# Substitutions in a minibinder against the Protogenin Ig-like domain

The target was an Ig-like domain of human Protogenin, a cell-surface member of the immunoglobulin superfamily. The site was a stretch of β-sheet and its adjoining loops, where exposed hydrophobic side chains were bordered by lysines.

Target sequence: FSELSFVKEPQDVTVTRKDPVVLDCQAHGEVPIKVTWLKNGAKMSENKRIEVLSNGSLYISEVEGRRGEQSDEGFYQCLAMNKYGAILSQKAHLA

Starting binder, 87 residues: QSLQDKLDKLIKEAKREAKKSKDKKKAKKEMKNKLESIEASFAVDQIENGNGKPISESENGKSYRKLMLDASKIFDYYYDLIDKIIN

Co-folded model of the target and the binder:
Amino acid sequence: FSELSFVKEPQDVTVTRKDPVVLDCQAHGEVPIKVTWLKNGAKMSENKRIEVLSNGSLYISEVEGRRGEQSDEGFYQCLAMNKYGAILSQKAHLA
Amino acid sequence: QSLQDKLDKLIKEAKREAKKSKDKKKAKKEMKNKLESIEASFAVDQIENGNGKPISESENGKSYRKLMLDASKIFDYYYDLIDKIIN
Repeated sequence: FSELSFVKEPQDVTVTRKDPVVLDCQAHGEVPIKVTWLKNGAKMSENKRIEVLSNGSLYISEVEGRRGEQSDEGFYQCLAMNKYGAILSQKAHLA
Repeated sequence: QSLQDKLDKLIKEAKREAKKSKDKKKAKKEMKNKLESIEASFAVDQIENGNGKPISESENGKSYRKLMLDASKIFDYYYDLIDKIIN
């Protein structure tokens, strides 16, 4: 039995608009482990630019810096959970 | 509002969408997204309330594990239920 824990957590990053970025998240524990990403405390949805990778990391293919809902700037966290519990990563500022 | 109340409201909404929706695939995706948000909020609430130590052999740790196991089964059941309602 393995306690749920982060192997990698997302880190603050500064990214040029239109460039790709990966926010790391890798959890270890009793499988299956579901990884959910939060932006500013709200659950994110995937789209053509934003994908949760098979390892749990968040991939943004073209970072957008426009103000409002289309801006990718913000504080990101990954939430990892299995049937025994859940853990929440540190906040990572994407600027 | 309790977790059960949120889930009951979601199912009522899913049933309404099943009757009126012109695009079943979109309606199903929307309901599943709402369920995922409820699930994430539940997990964050448990962490913020100090219940997030899943391995403790204390009575609090055993109670937390049982809660999370029961919740996991409930969420799996509701994911399946949405598929049945909007199909």

All structures and outcomes here were computed predictions, and none was tested in the lab.

At the start, the binder's helix 2 placed A43 and V44 against target L79, and I47 against target A86, I87 and L88. On the same helix, E36 and E39 formed salt bridges with target K43 and K34, respectively. Strand 2, the following loop and helix 3 lay along target K83 to A86.

Each variant was made from the best design so far, called the template. Residues belong to the binder unless marked as the target's.

## 1. E36P, A40G, L69F

With E36P, A40G and L69F, the variant scored far below the template. E36 had paired with target K43, A40 had grazed target T36 and L79, and L69 in helix 3 had rested on target K83 and Y84. No reliable pose emerged. Proline and glycine both tend to destabilize helices, so helix 2 may have suffered.

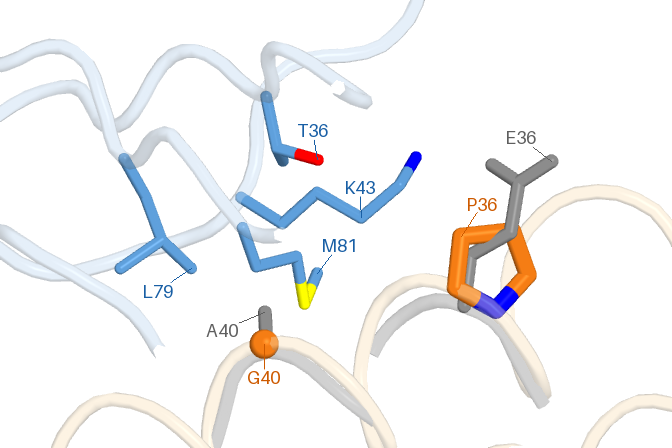
E36P and A40G are overlaid on the template's pose, with old side chains in gray, new ones in orange and target T36, K43, L79 and M81 in blue. In every panel, a dashed line is a polar contact in that particular model; the text goes by what most predictions agree on, which may be fewer bonds.

## 2. S37N, I47M, Y64F

Combining S37N, I47M and Y64F also scored far below the template. S37 in helix 2 had only brushed target K43, while I47 had covered the hydrophobic patch and Y64 in strand 2 had hydrogen-bonded to the backbone of target A86. Losing the tyrosine hydroxyl may have mattered, but the binder's placement was too uncertain to tell.

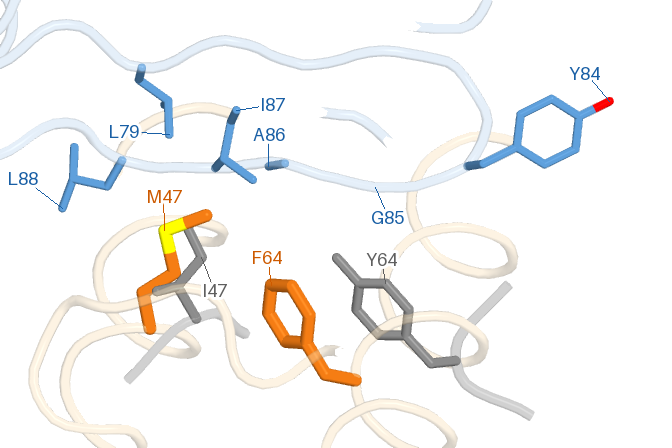
I47M and Y64F are shown with target L79 and Y84 to L88.

## 3. I47M, L69K

The I47M and L69K variant came in below the template. It exchanged two branched hydrophobic side chains for flexible ones and could not be placed with confidence. A lysine beside target K83 could have been repelled, though neither substitution was tested alone.

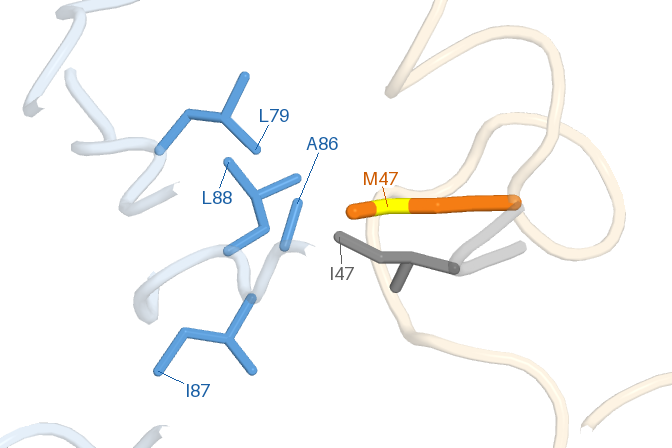
I47M appears beside target L79, A86, I87 and L88.

## 4. E36S, I55V, Y64M

E36S, I55V and Y64M together scored below the template. They removed the charge facing target K43, shortened a strand 1 side chain that had touched target F1 and E3, and took away the ring over target G85. Without a dependable pose, those losses could not be separated.

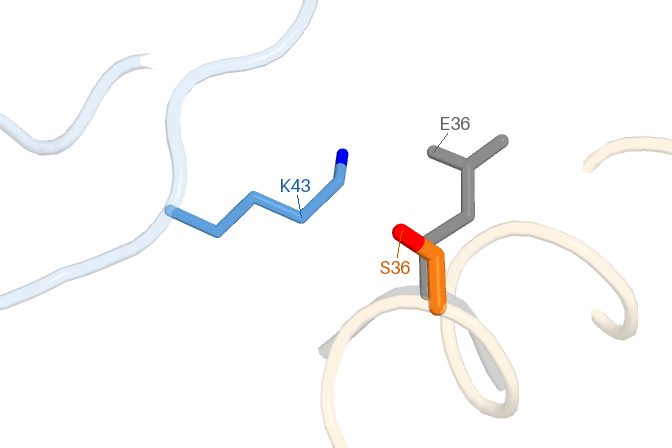
E36S is overlaid on the template's pose near target K43.

## 5. P54D, R65W, M68Y

The variant carrying P54D, R65W and M68Y scored about level with the template and was not kept. In strand 2, W65 retained arginine's contact with target Y84 and added target F1. In the loop, Y68 lay against target Y84 and G85 as methionine had. Position 54 made no lasting contact either way, and Y64 slipped off target G85. The aromatic rings seemed tolerated, without net benefit.

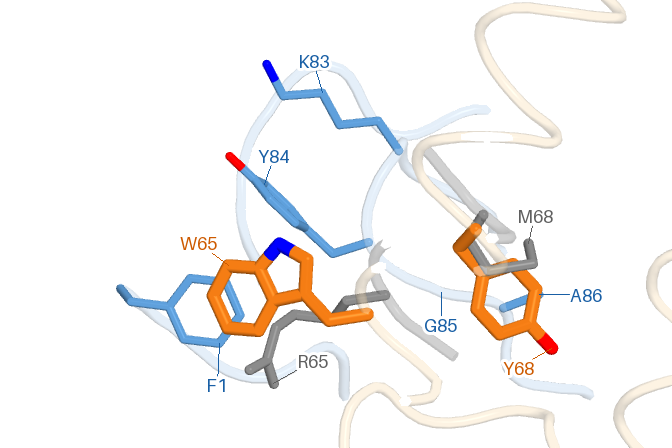
M68Y and R65W are shown with target F1, Y84 and G85.

## 6. S37D, S56R

S37D with S56R left the score roughly unchanged, so the template stayed. D37 turned a glancing contact with target K43 into a salt bridge. R56, at a previously unengaged strand 1 position, touched target F1 and paired with target E3. Exposed salt bridges often barely repay the cost of shedding water, which may explain why these added so little.

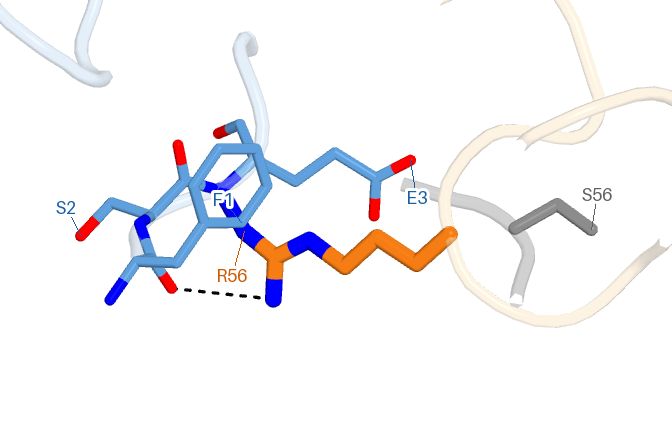
S56R appears with target F1, S2 and E3.

## 7. E39I, A40M

E39I and A40M put the variant far below the template. Isoleucine could not replace glutamate's salt bridge with target K34, and methionine added bulk where alanine had sat close to target T36 and L79. Either could have unsettled helix 2, but there was no trustworthy pose to inspect.

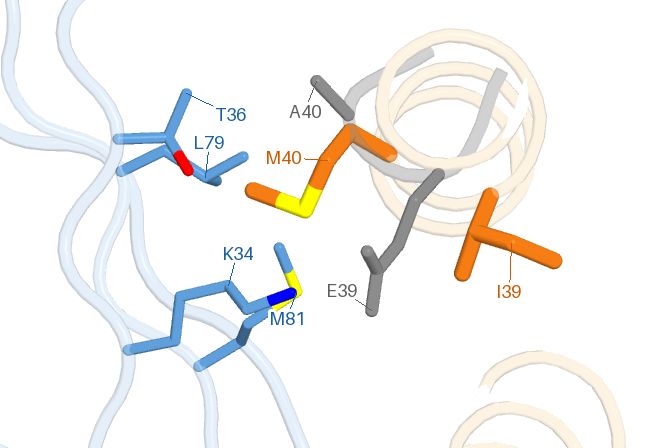
A40M and E39I are overlaid on the template's pose by target K34, T36, L79 and M81.

## 8. N33S, E36Q

The pair N33S and E36Q scored far below the template. Both positions were on helix 2 near target K43, which N33 had only skimmed, and the complex became uncertain. Glutamine has nearly glutamate's shape without its charge, suggesting that the starting pose relied on the E36 salt bridge, although N33S may have contributed.

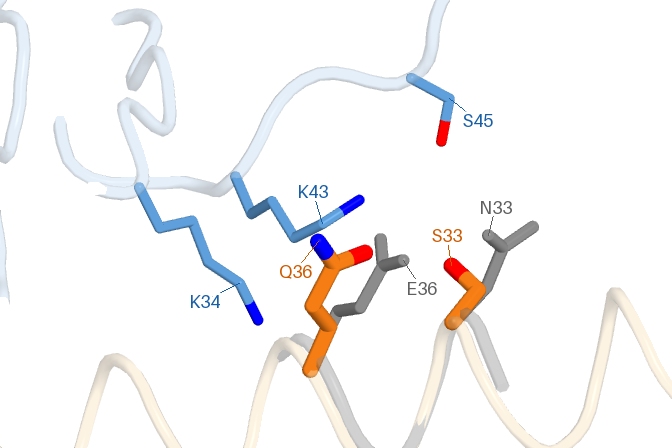
E36Q and N33S are overlaid on the template's pose near target K34, K43 and S45.

## 9. E39I, V44Y, S72F

Introducing E39I, V44Y and S72F gave a score below the template's. The pose shifted, and I39 still touched target M81 but lacked the salt bridge. Position 44 left target L79 for target L38, G41 and L88, while F72 in helix 3 reached target N82 as well as K83. E36 also lost its salt bridge, and the added packing apparently did not make up for the missing charge pairs.

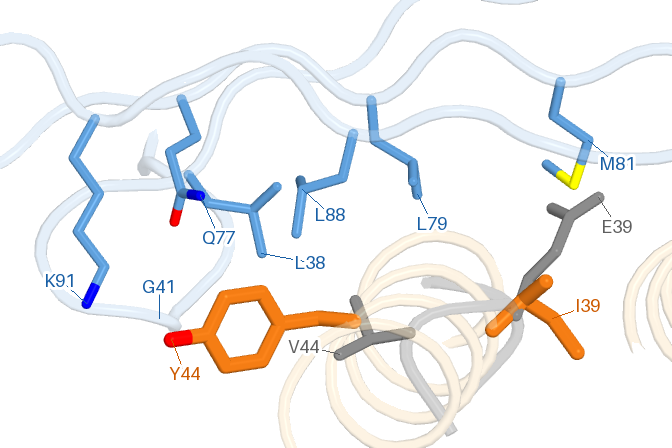
V44Y and E39I are shown with target L38, G41, L79, M81 and L88.

## 10. E36W, R65D, M68F

E36W, R65D and M68F landed far below the template. They removed the acidic partner of target K43, reversed a charge beside target Y84 and put a rigid ring by target G85. No convincing pose remained. The result fitted the earlier substitutions of E36, again without isolating it.

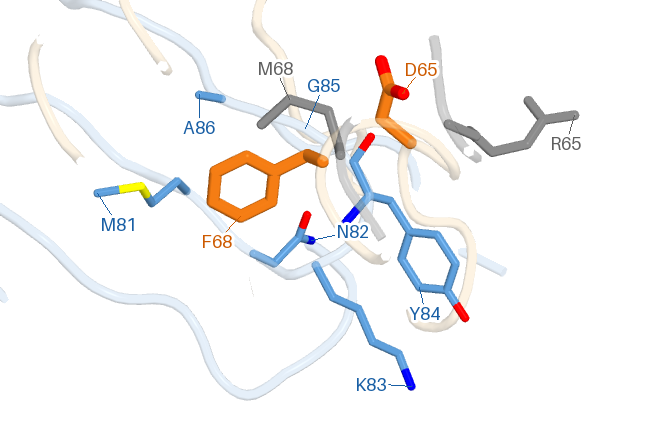
M68F and R65D are overlaid on the template's pose along target M81 to A86.

## 11. S37N, K66A, L69S

With S37N, K66A and L69S, the variant scored above the template and replaced it. N37 hydrogen-bonded to target K43, which serine had hardly reached. In strand 2, A66 formed a backbone hydrogen bond with target A86, where lysine had made no stable contact. S69 gave up leucine's packing and its backbone bond to target K83.

The binder shifted, gaining hydrogen bonds from S56 to target E9 and from S58 to target Q90, while I47 lost target A86 and I87. Better pairing between binder and target strands was a plausible cause, though no single substitution could be credited.

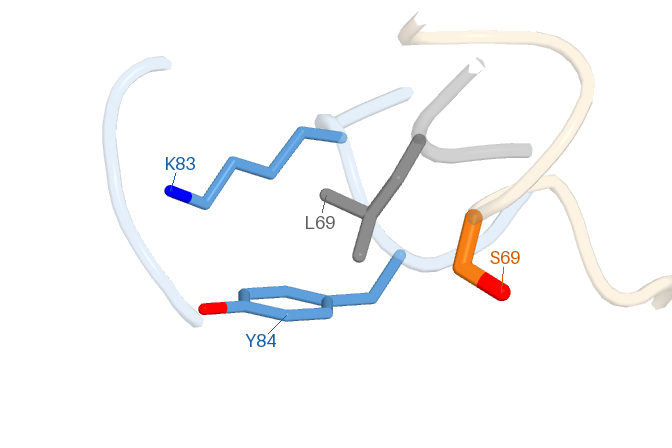
L69S appears beside target K83 and Y84.

## 12. I47M, E48L, K53Y

Adding I47M, E48L and K53Y lifted the score above the new template's, and all three were carried forward. I47 had been left touching only target L88, whereas M47 also reached target L79, A86 and I87. L48 made no persistent contact, and Y53 in strand 1 merely grazed target E3. Methionine's reach was therefore the likeliest explanation. It had scored lower in variants 2 and 3, so any benefit probably depended on the pose or the accompanying substitutions.

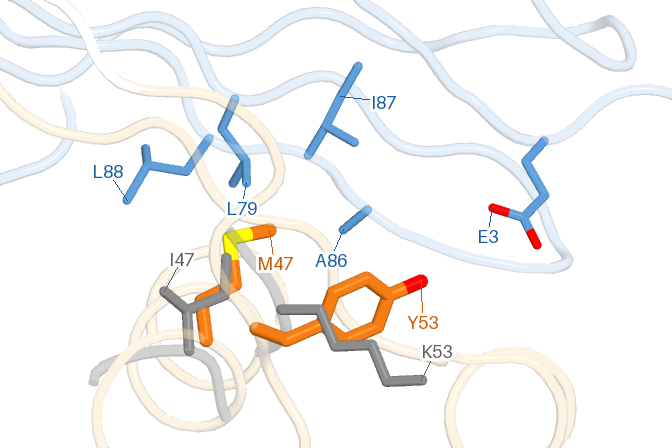
I47M and K53Y are shown with target E3, L79 and A86 to L88.

## 13. A40M, Y64F, R65W

The combination of A40M, Y64F and R65W scored far below the template. By now Y64 had paired its backbone with target L88, and R65 had a salt bridge to target E3, a hydrogen bond to the target L4 backbone and packing against target I87. The variant had no reliable pose. Tryptophan, tolerated in variant 5, may have cost more once arginine had these roles, and M40 may have crowded the interface.

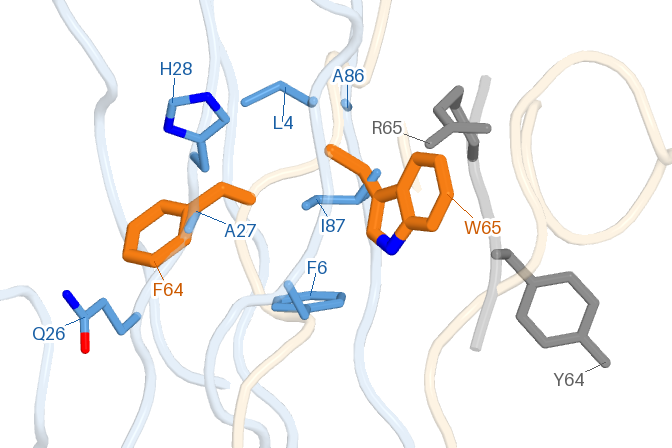
R65W and Y64F are overlaid on the template's pose near target L4, F6, A86 and I87.

## 14. K32L, L67D

K32L plus L67D scored above the template and became the next one. Position 32 in helix 2 had no consistent target contact before or after, and position 67 in strand 2 only brushed target Y84 and G85 in both forms. The contacts did not explain the gain.

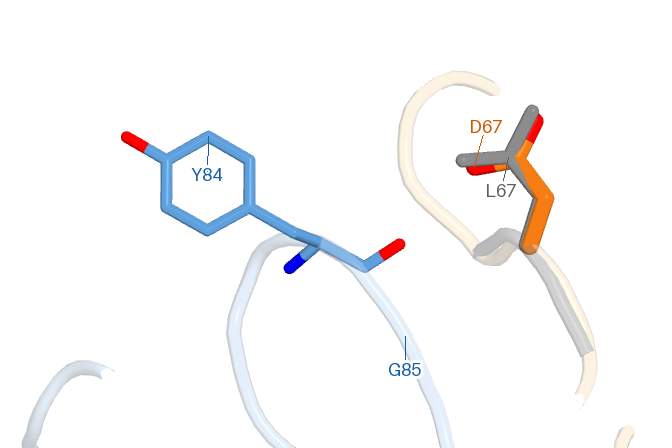
L67D appears next to target Y84 and G85.

## 15. N37Y, M68S

The score fell below the template's with N37Y and M68S. Y37 leaned on target K43 without asparagine's hydrogen bond. S68 kept the backbone bond to target Y84 and added a hydrogen bond to target G85, but no longer covered target A86. M47 also lost target L79, and S72 its bond to target K83. The new polar contact apparently did not offset these losses.

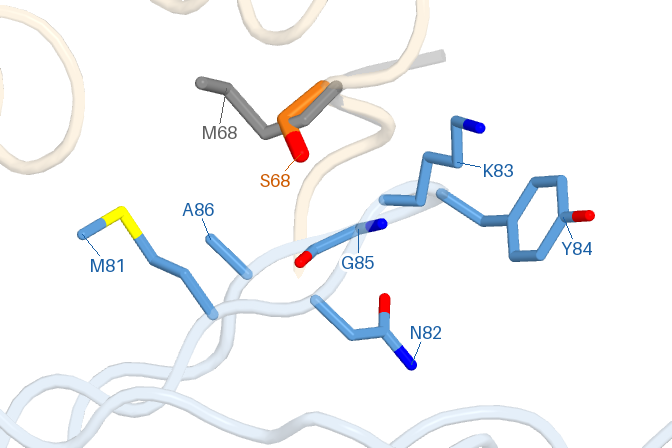
M68S is shown along target M81 to A86.

## 16. A43V, M47Y, N60T

A43V, M47Y and N60T yielded a variant far below the template. V43 added target A86 to its contact with target L79, but Y47 retained only target L88 from methionine's broad patch. In the loop before strand 2, T60 kept a bond to the target K91 backbone but lost target D12 and Q90. A rigid ring and a shorter polar side chain probably fitted these surfaces less well.

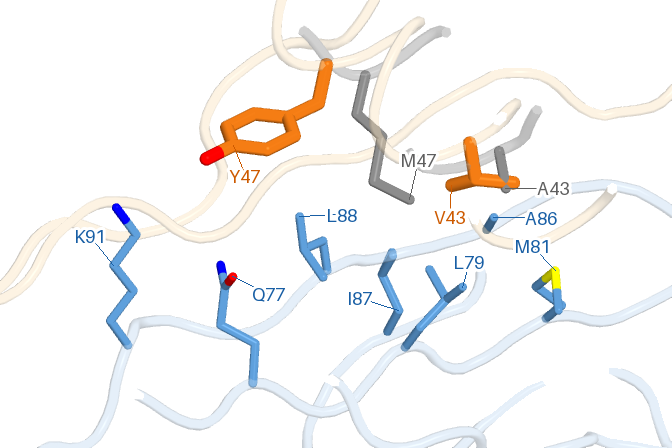
M47Y and A43V appear with target L79, M81 and A86 to L88.

## 17. A40F, R65K

The A40F and R65K variant scored below the template. F40 packed against target T36, L38, K43 and L79, well beyond alanine's light touch, but A43 lost target L79 and E36 replaced E39 as the partner of target K34. K65 held on to target L4 and I87 but lacked arginine's salt bridge with target E3. That loss, or displacement of helix 2 by the ring, could have outweighed the extra packing.

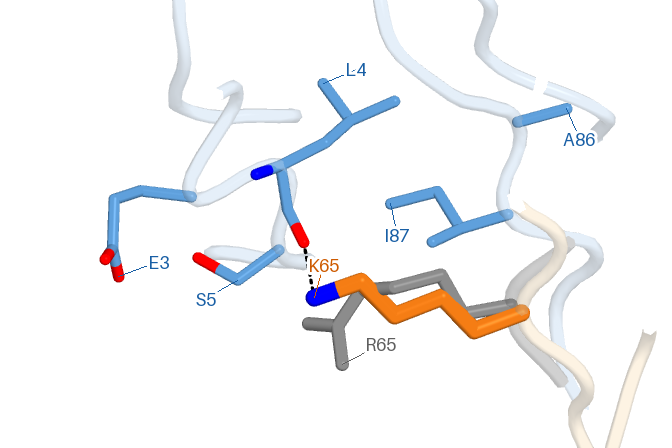
R65K is shown with target E3, L4, S5, A86 and I87.

## What the predictions favored

The best design was variant 14, which scored far above the start and had a confidently predicted interface. It carried K32L, S37N, I47M, E48L, K53Y, K66A, L67D and L69S.

Final sequence: QSLQDKLDKLIKEAKREAKKSKDKKKAKKEMLNKLENIEASFAVDQMLNGNGYPISESENGKSYRADMSDASKIFDYYYDLIDKIIN

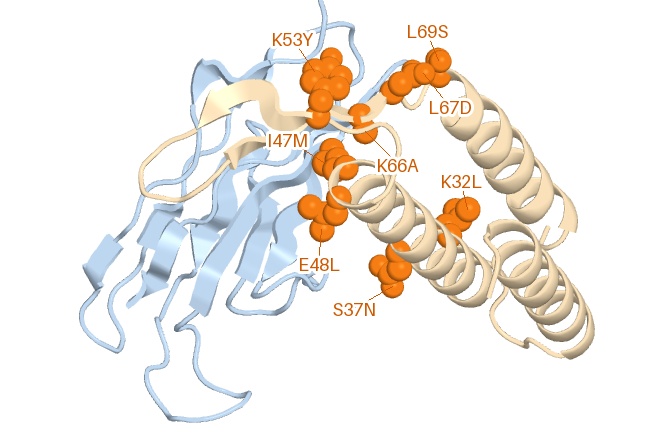
The whole final complex is shown with the target in pale blue, the binder in pale orange and side chains that differ from the start as orange spheres.

The predictions favored a binder that paired its backbone with the target's: Y64 with target L88, A66 with target A86, and M68 and S69 with target Y84. Small residues at 66 and 69 accompanied this arrangement. Hydrophobic packing came from a small A43 on target L79, a flexible M47 spanning target L79 and A86 to L88, and M68 over target G85 and A86.

Around that center, the favored side chains were polar: N37 for target K43, E39 and Y79 for target K34, S58 for target Q90, N60 for target D12, R65 for target E3, and S72 for target K83.

Since substitutions always came in groups, the preferences at single positions remained inferences. The predictions argued against replacing A40 with glycine or a bulky residue, removing the charge at 39 (or at 36 in the starting pose), and putting tyrosine at 37 or 47 or serine at 68. Extra salt bridges or aromatic contacts did not reliably help, especially where existing contacts were lost in exchange.